# Side-chain changes in a minibinder against a lipocalin-like protein

The target is a lipocalin-like domain-containing protein from Bacteroidota.

Target sequence: MNKIVLALFLFASLNVFSQKPCEIDTNVTDSLGTYKSTKQFIVFERSFAGNSTNVFFNLTSNNGILGLEAQILRRSSGFIKANCFDANSRIYLQLNNGKIVTLIYVGNDSCGTLIQNENSPNSRILIGSFVFSKENYEELKVSPVTYIRIKFAGETIDYPFKTEFTAELDKKTYQPESYFINYLKCVEN

The binding site centers on the target strand running from T113 to Q116. Other strands contribute F56, Q71, R75 and I125, and loops supply Q40, S110, N117, S120 and L169.

The binder is an 87-residue miniprotein with this starting sequence: SKVEILSVTLKEAGETEFTYEVLVRVGDRIVKLRIEFEAEGEQIAKMRIYGAEEISEKDLIKVVKKLSVKLQKAHLEYLKKLREALQ

Co-folded model of the target and the binder:
């Protein structure tokens, strides 16, 4: 009786502590410092009027400086307008608790790359590295993100987060609202 | 399918236009691609991919993502070598 009840209680406790595993893409440590990055995660996918958009995040740590790499893939059989990053570019994370976390673009101005081939829709890929500002950063550990706002050069676009979706691109299921709750720890020391 | 870039070889270099030959593994097959791109300094602004007829759309997206990274790096290395040769 007591041993069986204790075993069931321990088993249930282990299930309560089950967490999403970290998926590391790069983890390098040498005499000059450390760099760590997570694998890409689809935070947003939408098709509309013959166009499709995917937003990918991966988290980074460069010598303890936490950041995020964003990749925006747009596909269309027609024209794809360029979006660019510049020194004024930001990512705003709208938290469910009403607070906002800001990420700051790092790098040179970039308008991404238009990619064409004969037998597929055109693609445009824009990649940018961002670092967390200090304000409200800790809130990402306790509050889901309901949407993100990306301030491009000359344009600002909102990407609402679903609680859960299965991406058409790779057939994997993602929970973007809890992304930072689950994975920010993966790049913290 | 699993995608791997096997080789990236510069075939022709103009002032702003470049041609590369790329070997890609897609599952069990090796596909040879010809890539023509236009650069604005260090940035690859436009890229045309030839030879991808046998690659599914899903796999081609994986190829495109990997190519963007590899070719950007190759272009930066070319520019570095060019600057060194002109000094």
């Amino acid at each position: 009786m007591n041993k069986i009840v204790l075993a069931l209680f321990l088993f249930a406790s282990l299930n309560v502590f089950s967490q999403k595993p970290c998926e590391i893409d790069t983890n390098v440590t040498d005499s000059l410092g450390t760099y760590k990055s997570t694998k890409q995660f689809i935070v947003f996918e939408r098709s509309f009027a013959g166009n499709s958009t995917n937003v990918f995040f991966n988290l980074t740590s460069n010598n303890g400086i936490l950041g995020l790499e964003a990749q925006i893939l747009r596909r269309s059989s027609g024209f794809i307008k360029a979006n660019c990053f510049d020194a004024n570019s930001r990512i705003y994370l709208q938290l469910n608790n009403g607070k906002i976390v800001t990420l700051i673009y790092v790098g040179n101005d970039s308008c991404g790359t238009l990619i064409q081939n004969e037998n597929s829709p055109n693609s445009r890929i824009l990649i940018g590295s961002f670092v967390f500002s200090k304000e409200n950063y800790e809130e990402l550990k306790v509050s889901p993100v309901t949407y993100i706002r990306i301030k491009f050069a000359g344009e600002t676009i909102d990407y609402p987060f679903k609680t859960e979706f299965t991406a058409e691109l790779d057939k994997k299921t993602y929970q973007p609202e809890s992304y930072f709750i689950n994975y920010l720890k993966c790049v913290e020391n | 399918s699993k995608v791997e870039i096997l080789s990236v070889t510069l075939k022709e270099a103009g002032e702003t236009e470049f041609t590369y030959e790329v070997l890609v593994r897609v599952g069990d097959r090796i596909v040879k691609l010809r890539i023509e791109f236009e650069a604005e300094g260090e940035q690859i602004a436009k890229m045309r991919i030839y030879g991808a007829e046998e690659i599914s759309e899903k796999d081609l997206i994986k190829v495109v993502k990997k190519l963007s990274v590899k070719l950007q790096k190759a272009h930066l290395e070319y520019l570095k070598k060019l600057r060194e040769a002109l000094q």

Its fourth strand pairs with the target strand through backbone hydrogen bonds, while its first helix lies against the neighboring surface. All structures and binding effects described here come from computation rather than experiment. Each variant carries a binder mutation and is compared with the baseline, the best design up to that point.

## 1. Q43M

Binder Q43, in the fourth strand, only grazes target S110 and G112. With methionine here, predicted affinity decreases. The variant cannot be placed reliably on the target, so no particular contact explains the loss. Glutamine stays.

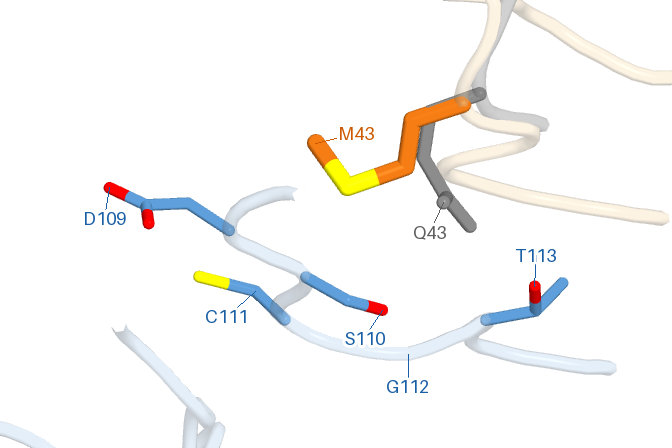
Q43M near target D109 through T113, with the old side chain in gray, the new one in orange and target residues in blue. These views use one predicted model apiece and draw its polar contacts as dashes; the description keeps to bonds found in a majority of the models.

## 2. I44T

The next strand residue, I44, forms a backbone hydrogen bond with target T113. Predicted affinity decreases sharply with threonine, and the mutation is rejected. No dependable binding arrangement emerges. Threonine keeps the branched shape but is smaller and polar, so hydrophobic bulk may be needed to support this part of the strand.

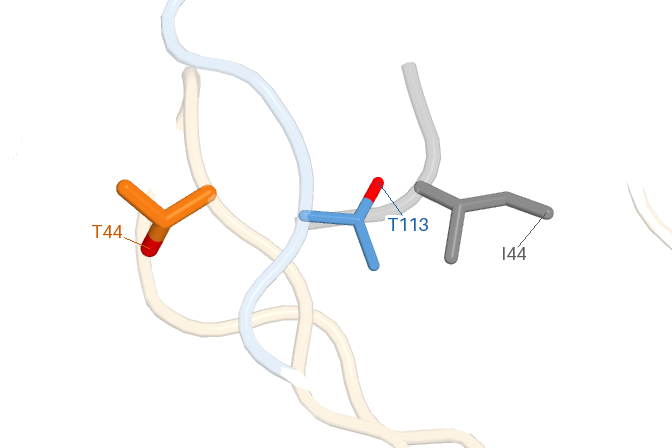
I44T, laid onto the earlier design's pose, beside target T113.

## 3. I49V

Binder I49 rests against target I115 and pairs its backbone with target Q116. Shortening it to valine leaves predicted affinity about the same. The backbone bond survives while the I115 contact disappears, suggesting that this side-chain contact contributes little. The baseline keeps isoleucine.

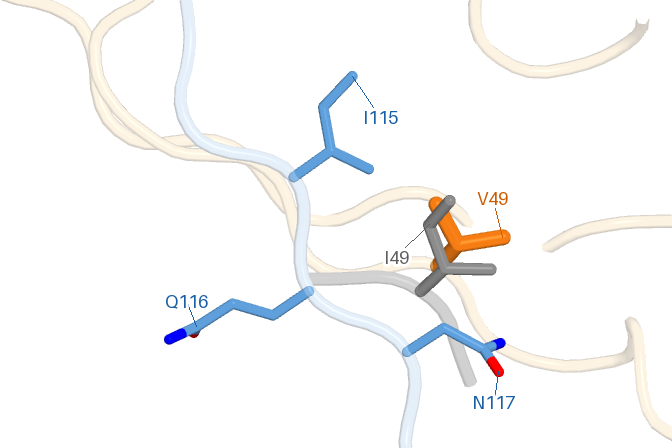
I49V with target I115, Q116 and N117.

## 4. E53L

In a binder loop, E53 sits close to another negative charge, target E118. Leucine makes no appreciable difference to predicted affinity. It contacts target E118 and N119, while binder Q43 gains a hydrogen bond to target S110 and binder I44 meets target T113. The charge repulsion is probably weak, and the mutation is not adopted.

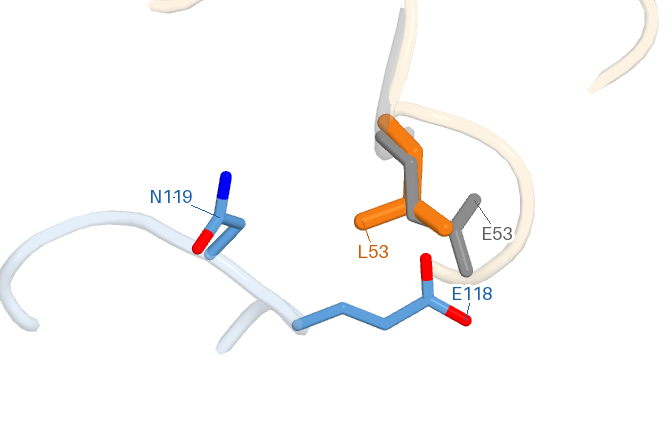
E53L beside target E118 and N119.

## 5. V64I

On the binder helix, V64 lies against target I115 and I125. Isoleucine brings a large increase in predicted affinity, and this variant becomes the baseline.

I64 touches the same two residues, so its extra carbon probably fills the space over this hydrophobic patch more completely. Elsewhere, binder Q43 gains a hydrogen bond to target S110, and binder E57 loses its packing against target R75.

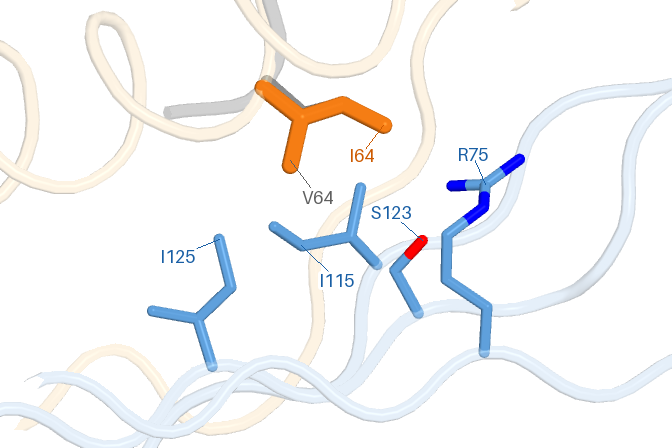
V64I among target R75, I115, S123 and I125.

## 6. S68V

One helical turn farther along, S68 makes only marginal contact with target I115 and I125. Predicted affinity increases with valine, which joins V64I in the baseline.

V68 sits against both target isoleucines. A nonpolar side chain likely suits them better than a hydroxyl, which is costly to shield from water without a hydrogen-bond partner. The gain comes even though binder I64 loses contact with target I125, and binder K65 with target Q71.

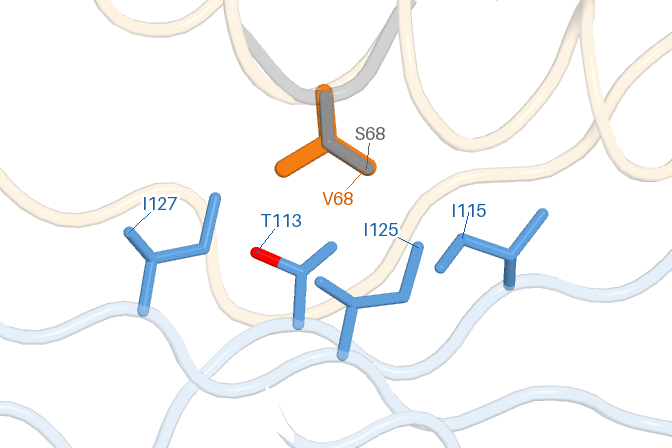
S68V with target T113, I115, I125 and I127.

## 7. K65S

Helix residue K65 donates a hydrogen bond to target Q40 and leans on target F56. When serine replaces it, predicted affinity decreases, so lysine is retained. S65 bonds to target Q71 instead, and binder K58 picks up a contact with target D170. These apparently cannot make up for the reach of lysine, which offers both a hydrocarbon stem and a polar tip.

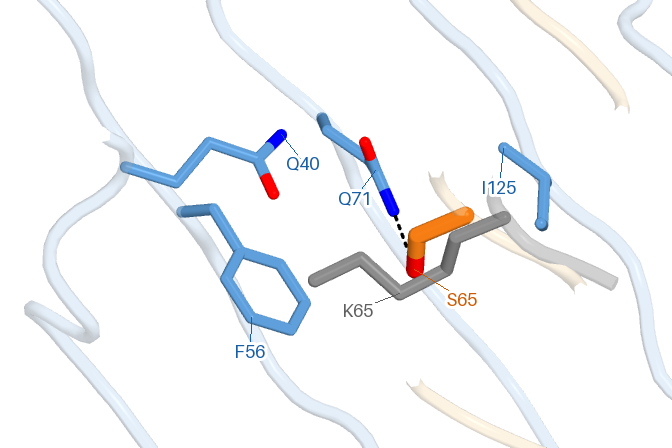
K65S with target Q40, F56, Q71 and I125.

## 8. I61V

Also on the helix, I61 contacts target R75 and L169. Predicted affinity is essentially unchanged with valine. The shorter side chain still reaches both partners, which may explain the tolerance, although binder M47 loses contact with target T113. Isoleucine remains in the baseline.

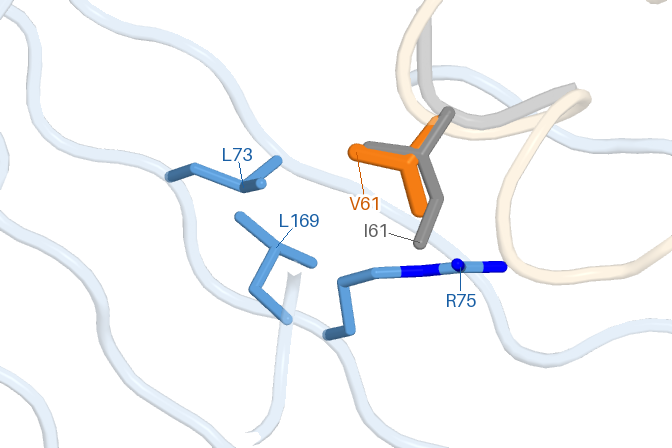
I61V near target L73, R75 and L169.

## 9. L60Y

Helix residue L60 scarcely reaches target loop residues N117 and S120. Tyrosine increases predicted affinity and is carried forward with V64I and S68V.

Y60 lies against both loop residues, and binder I64 regains its contact with target I125. The longer aromatic side chain plausibly spans a gap that leucine leaves open, with a hydroxyl compatible with these polar surroundings.

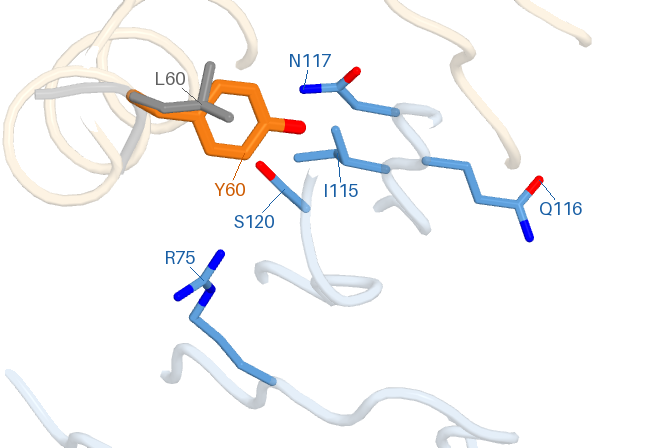
L60Y with target R75, I115, Q116, N117 and S120.

## 10. E42L

Binder loop residue E42 brushes target N108. Exchanging it for leucine has little effect on predicted affinity. L42 is similarly peripheral, and binder Q43 loses its hydrogen bond to target S110. There seems to be little surface here for a hydrophobic group to cover, and the baseline stands.

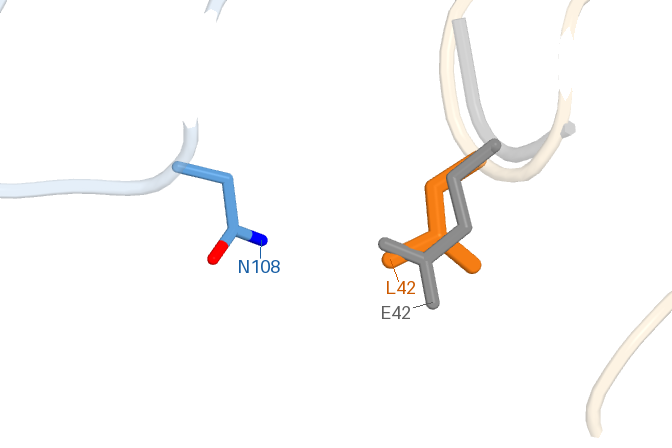
E42L beside target N108.

## 11. Q43S

In the current baseline, Q43 both touches target S110 and forms a hydrogen bond with it. Predicted affinity holds about level with serine, which is not adopted. S43 makes no persistent target contact, so the S110 interaction appears dispensable. The earlier loss with methionine may therefore reflect its hydrophobic side chain more than the absence of glutamine, though the two baselines differ.

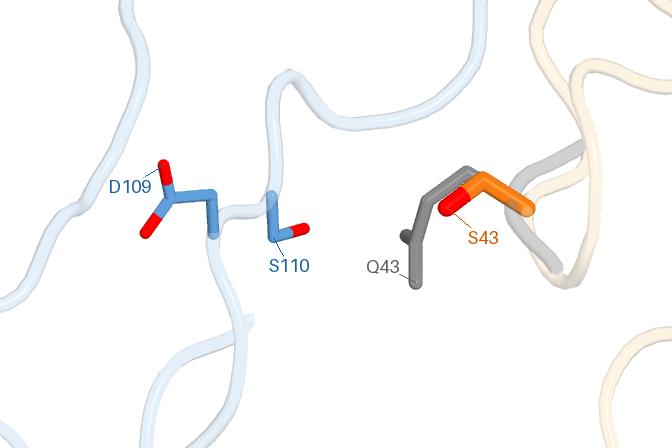
Q43S near target D109 and S110.

## 12. K46Y

Strand residue K46 lies alongside target L114. The tyrosine variant has about the same predicted affinity. Y46 keeps that contact and adds packing and a hydrogen bond with target Q116, but binder R48 stops resting against Q116. One interaction may simply be traded for another, and lysine stays.

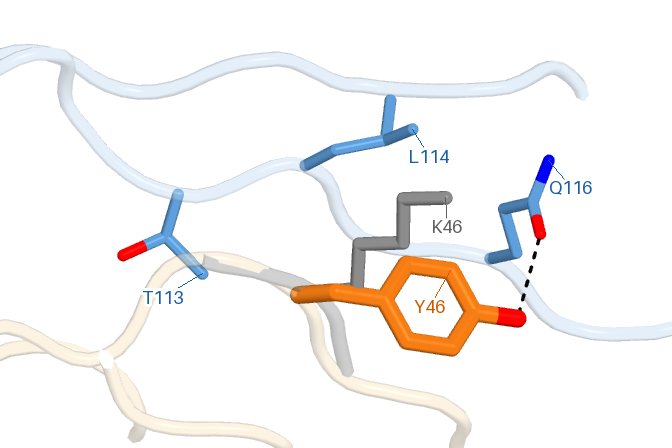
K46Y with target T113, L114 and Q116.

## 13. R48Y

Binder R48 meets target Q116 through both packing and a hydrogen bond. With tyrosine in its place, predicted affinity hardly moves. Y48 contacts target Q116 and N117 and bonds to the backbone of target E118, while binder Y60 gains a hydrogen bond to target N117. These polar interactions may do little more than replace bonds to water and the one arginine makes. The baseline keeps arginine.

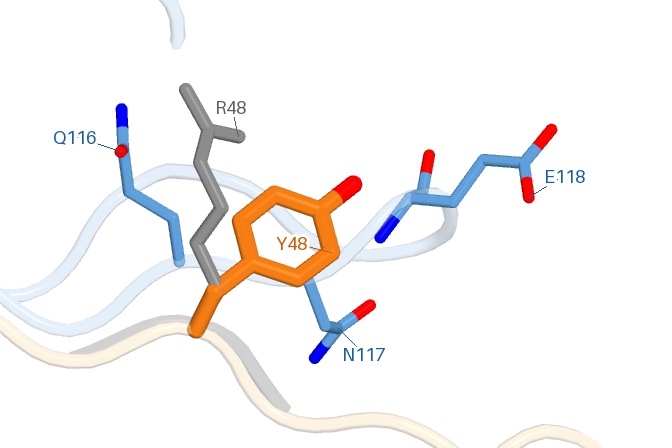
R48Y with target Q116, N117 and E118.

## 14. M47Y

Central to the paired strand, M47 forms backbone hydrogen bonds with target L114 and Q116, and its side chain nestles against target T113 and I115. Tyrosine causes a large decrease in predicted affinity and is rejected.

Y47 retains all these contacts, and the only loss, the bond from binder Q43 to target S110, appears dispensable in other variants. The contacts therefore do not explain the result. Possibly a rigid ring fits poorly in a space to which flexible methionine adapts.

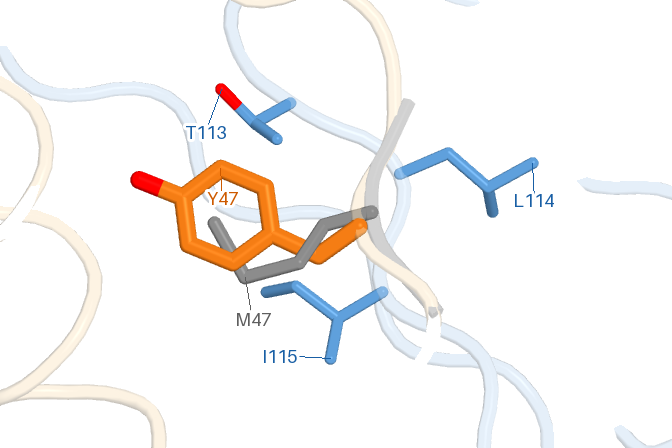
M47Y against target T113, L114 and I115.

## 15. E53Y

Binder loop residue E53 now has only a glancing contact with target N119. Tyrosine leaves predicted affinity effectively unchanged and comes no closer to engaging N119. Together with E53L, this suggests a permissive position at the rim of the interface. Glutamate is retained.

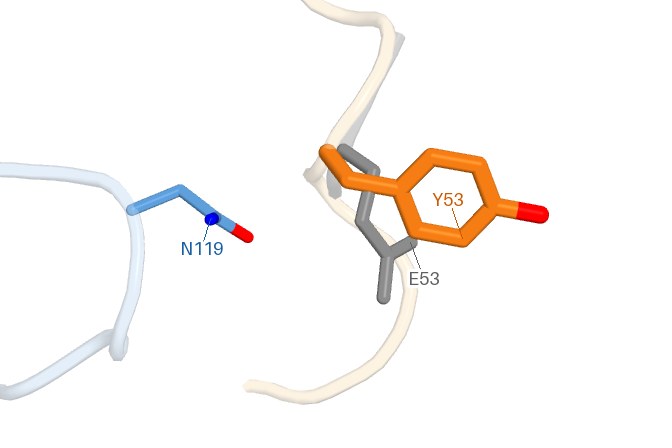
E53Y beside target N119.

## 16. E57D

Helix residue E57 forms a salt bridge with target R75 and a hydrogen bond with target S120. On shortening to aspartate, predicted affinity stays much the same. D57 keeps the salt bridge but loses the hydrogen bond, which presumably adds little. The baseline is unaltered.

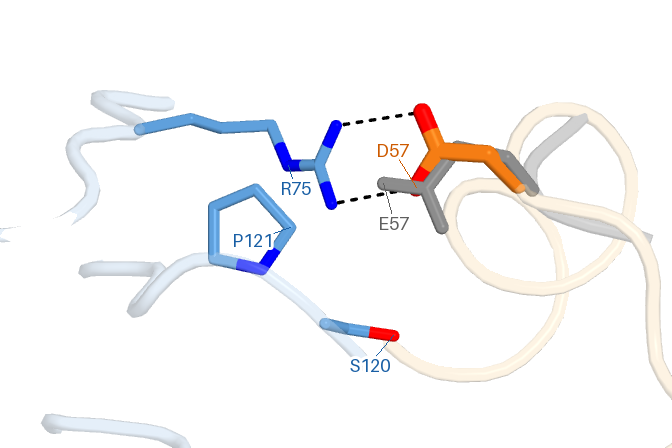
E57D with target R75, S120 and P121.

## The resulting design and the target's preferences

The best design overall is L60Y+V64I+S68V, with a large increase in predicted affinity over the start and a confidently modelled interface.

Final sequence: SKVEILSVTLKEAGETEFTYEVLVRVGDRIVKLRIEFEAEGEQIAKMRIYGAEEISEKDYIKVIKKLVVKLQKAHLEYLKKLREALQ

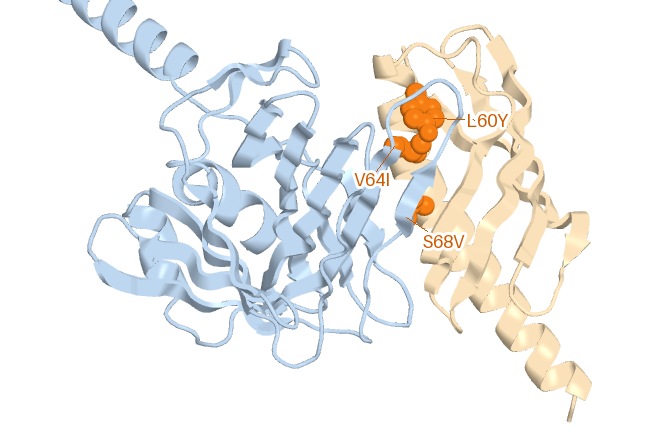
The final complex, with the target in pale blue, the binder in pale orange and the side chains of L60Y+V64I+S68V as orange spheres.

The predictions favor a binder that pairs a strand with target T113 through Q116 and covers target I115 and I125 with a helix. On that helix, they favor branched hydrophobic side chains, isoleucine at 64 and valine at 68, along with tyrosine at 60 to reach target N117 and S120. Lysine at 65 spans to target Q40 and F56. Near target R75, either acidic residue serves at binder position 57, and either isoleucine or valine at 61.

On the binder strand, the predictions favor hydrophobic isoleucine at 44, flexible methionine at 47 and a polar residue at 43. The mutations tried at 42, 46, 48, 49 and 53 make little difference, even when they add contacts. To preserve predicted affinity, the changes to avoid are methionine at 43, serine at 65 and, above all, threonine at 44 or tyrosine at 47.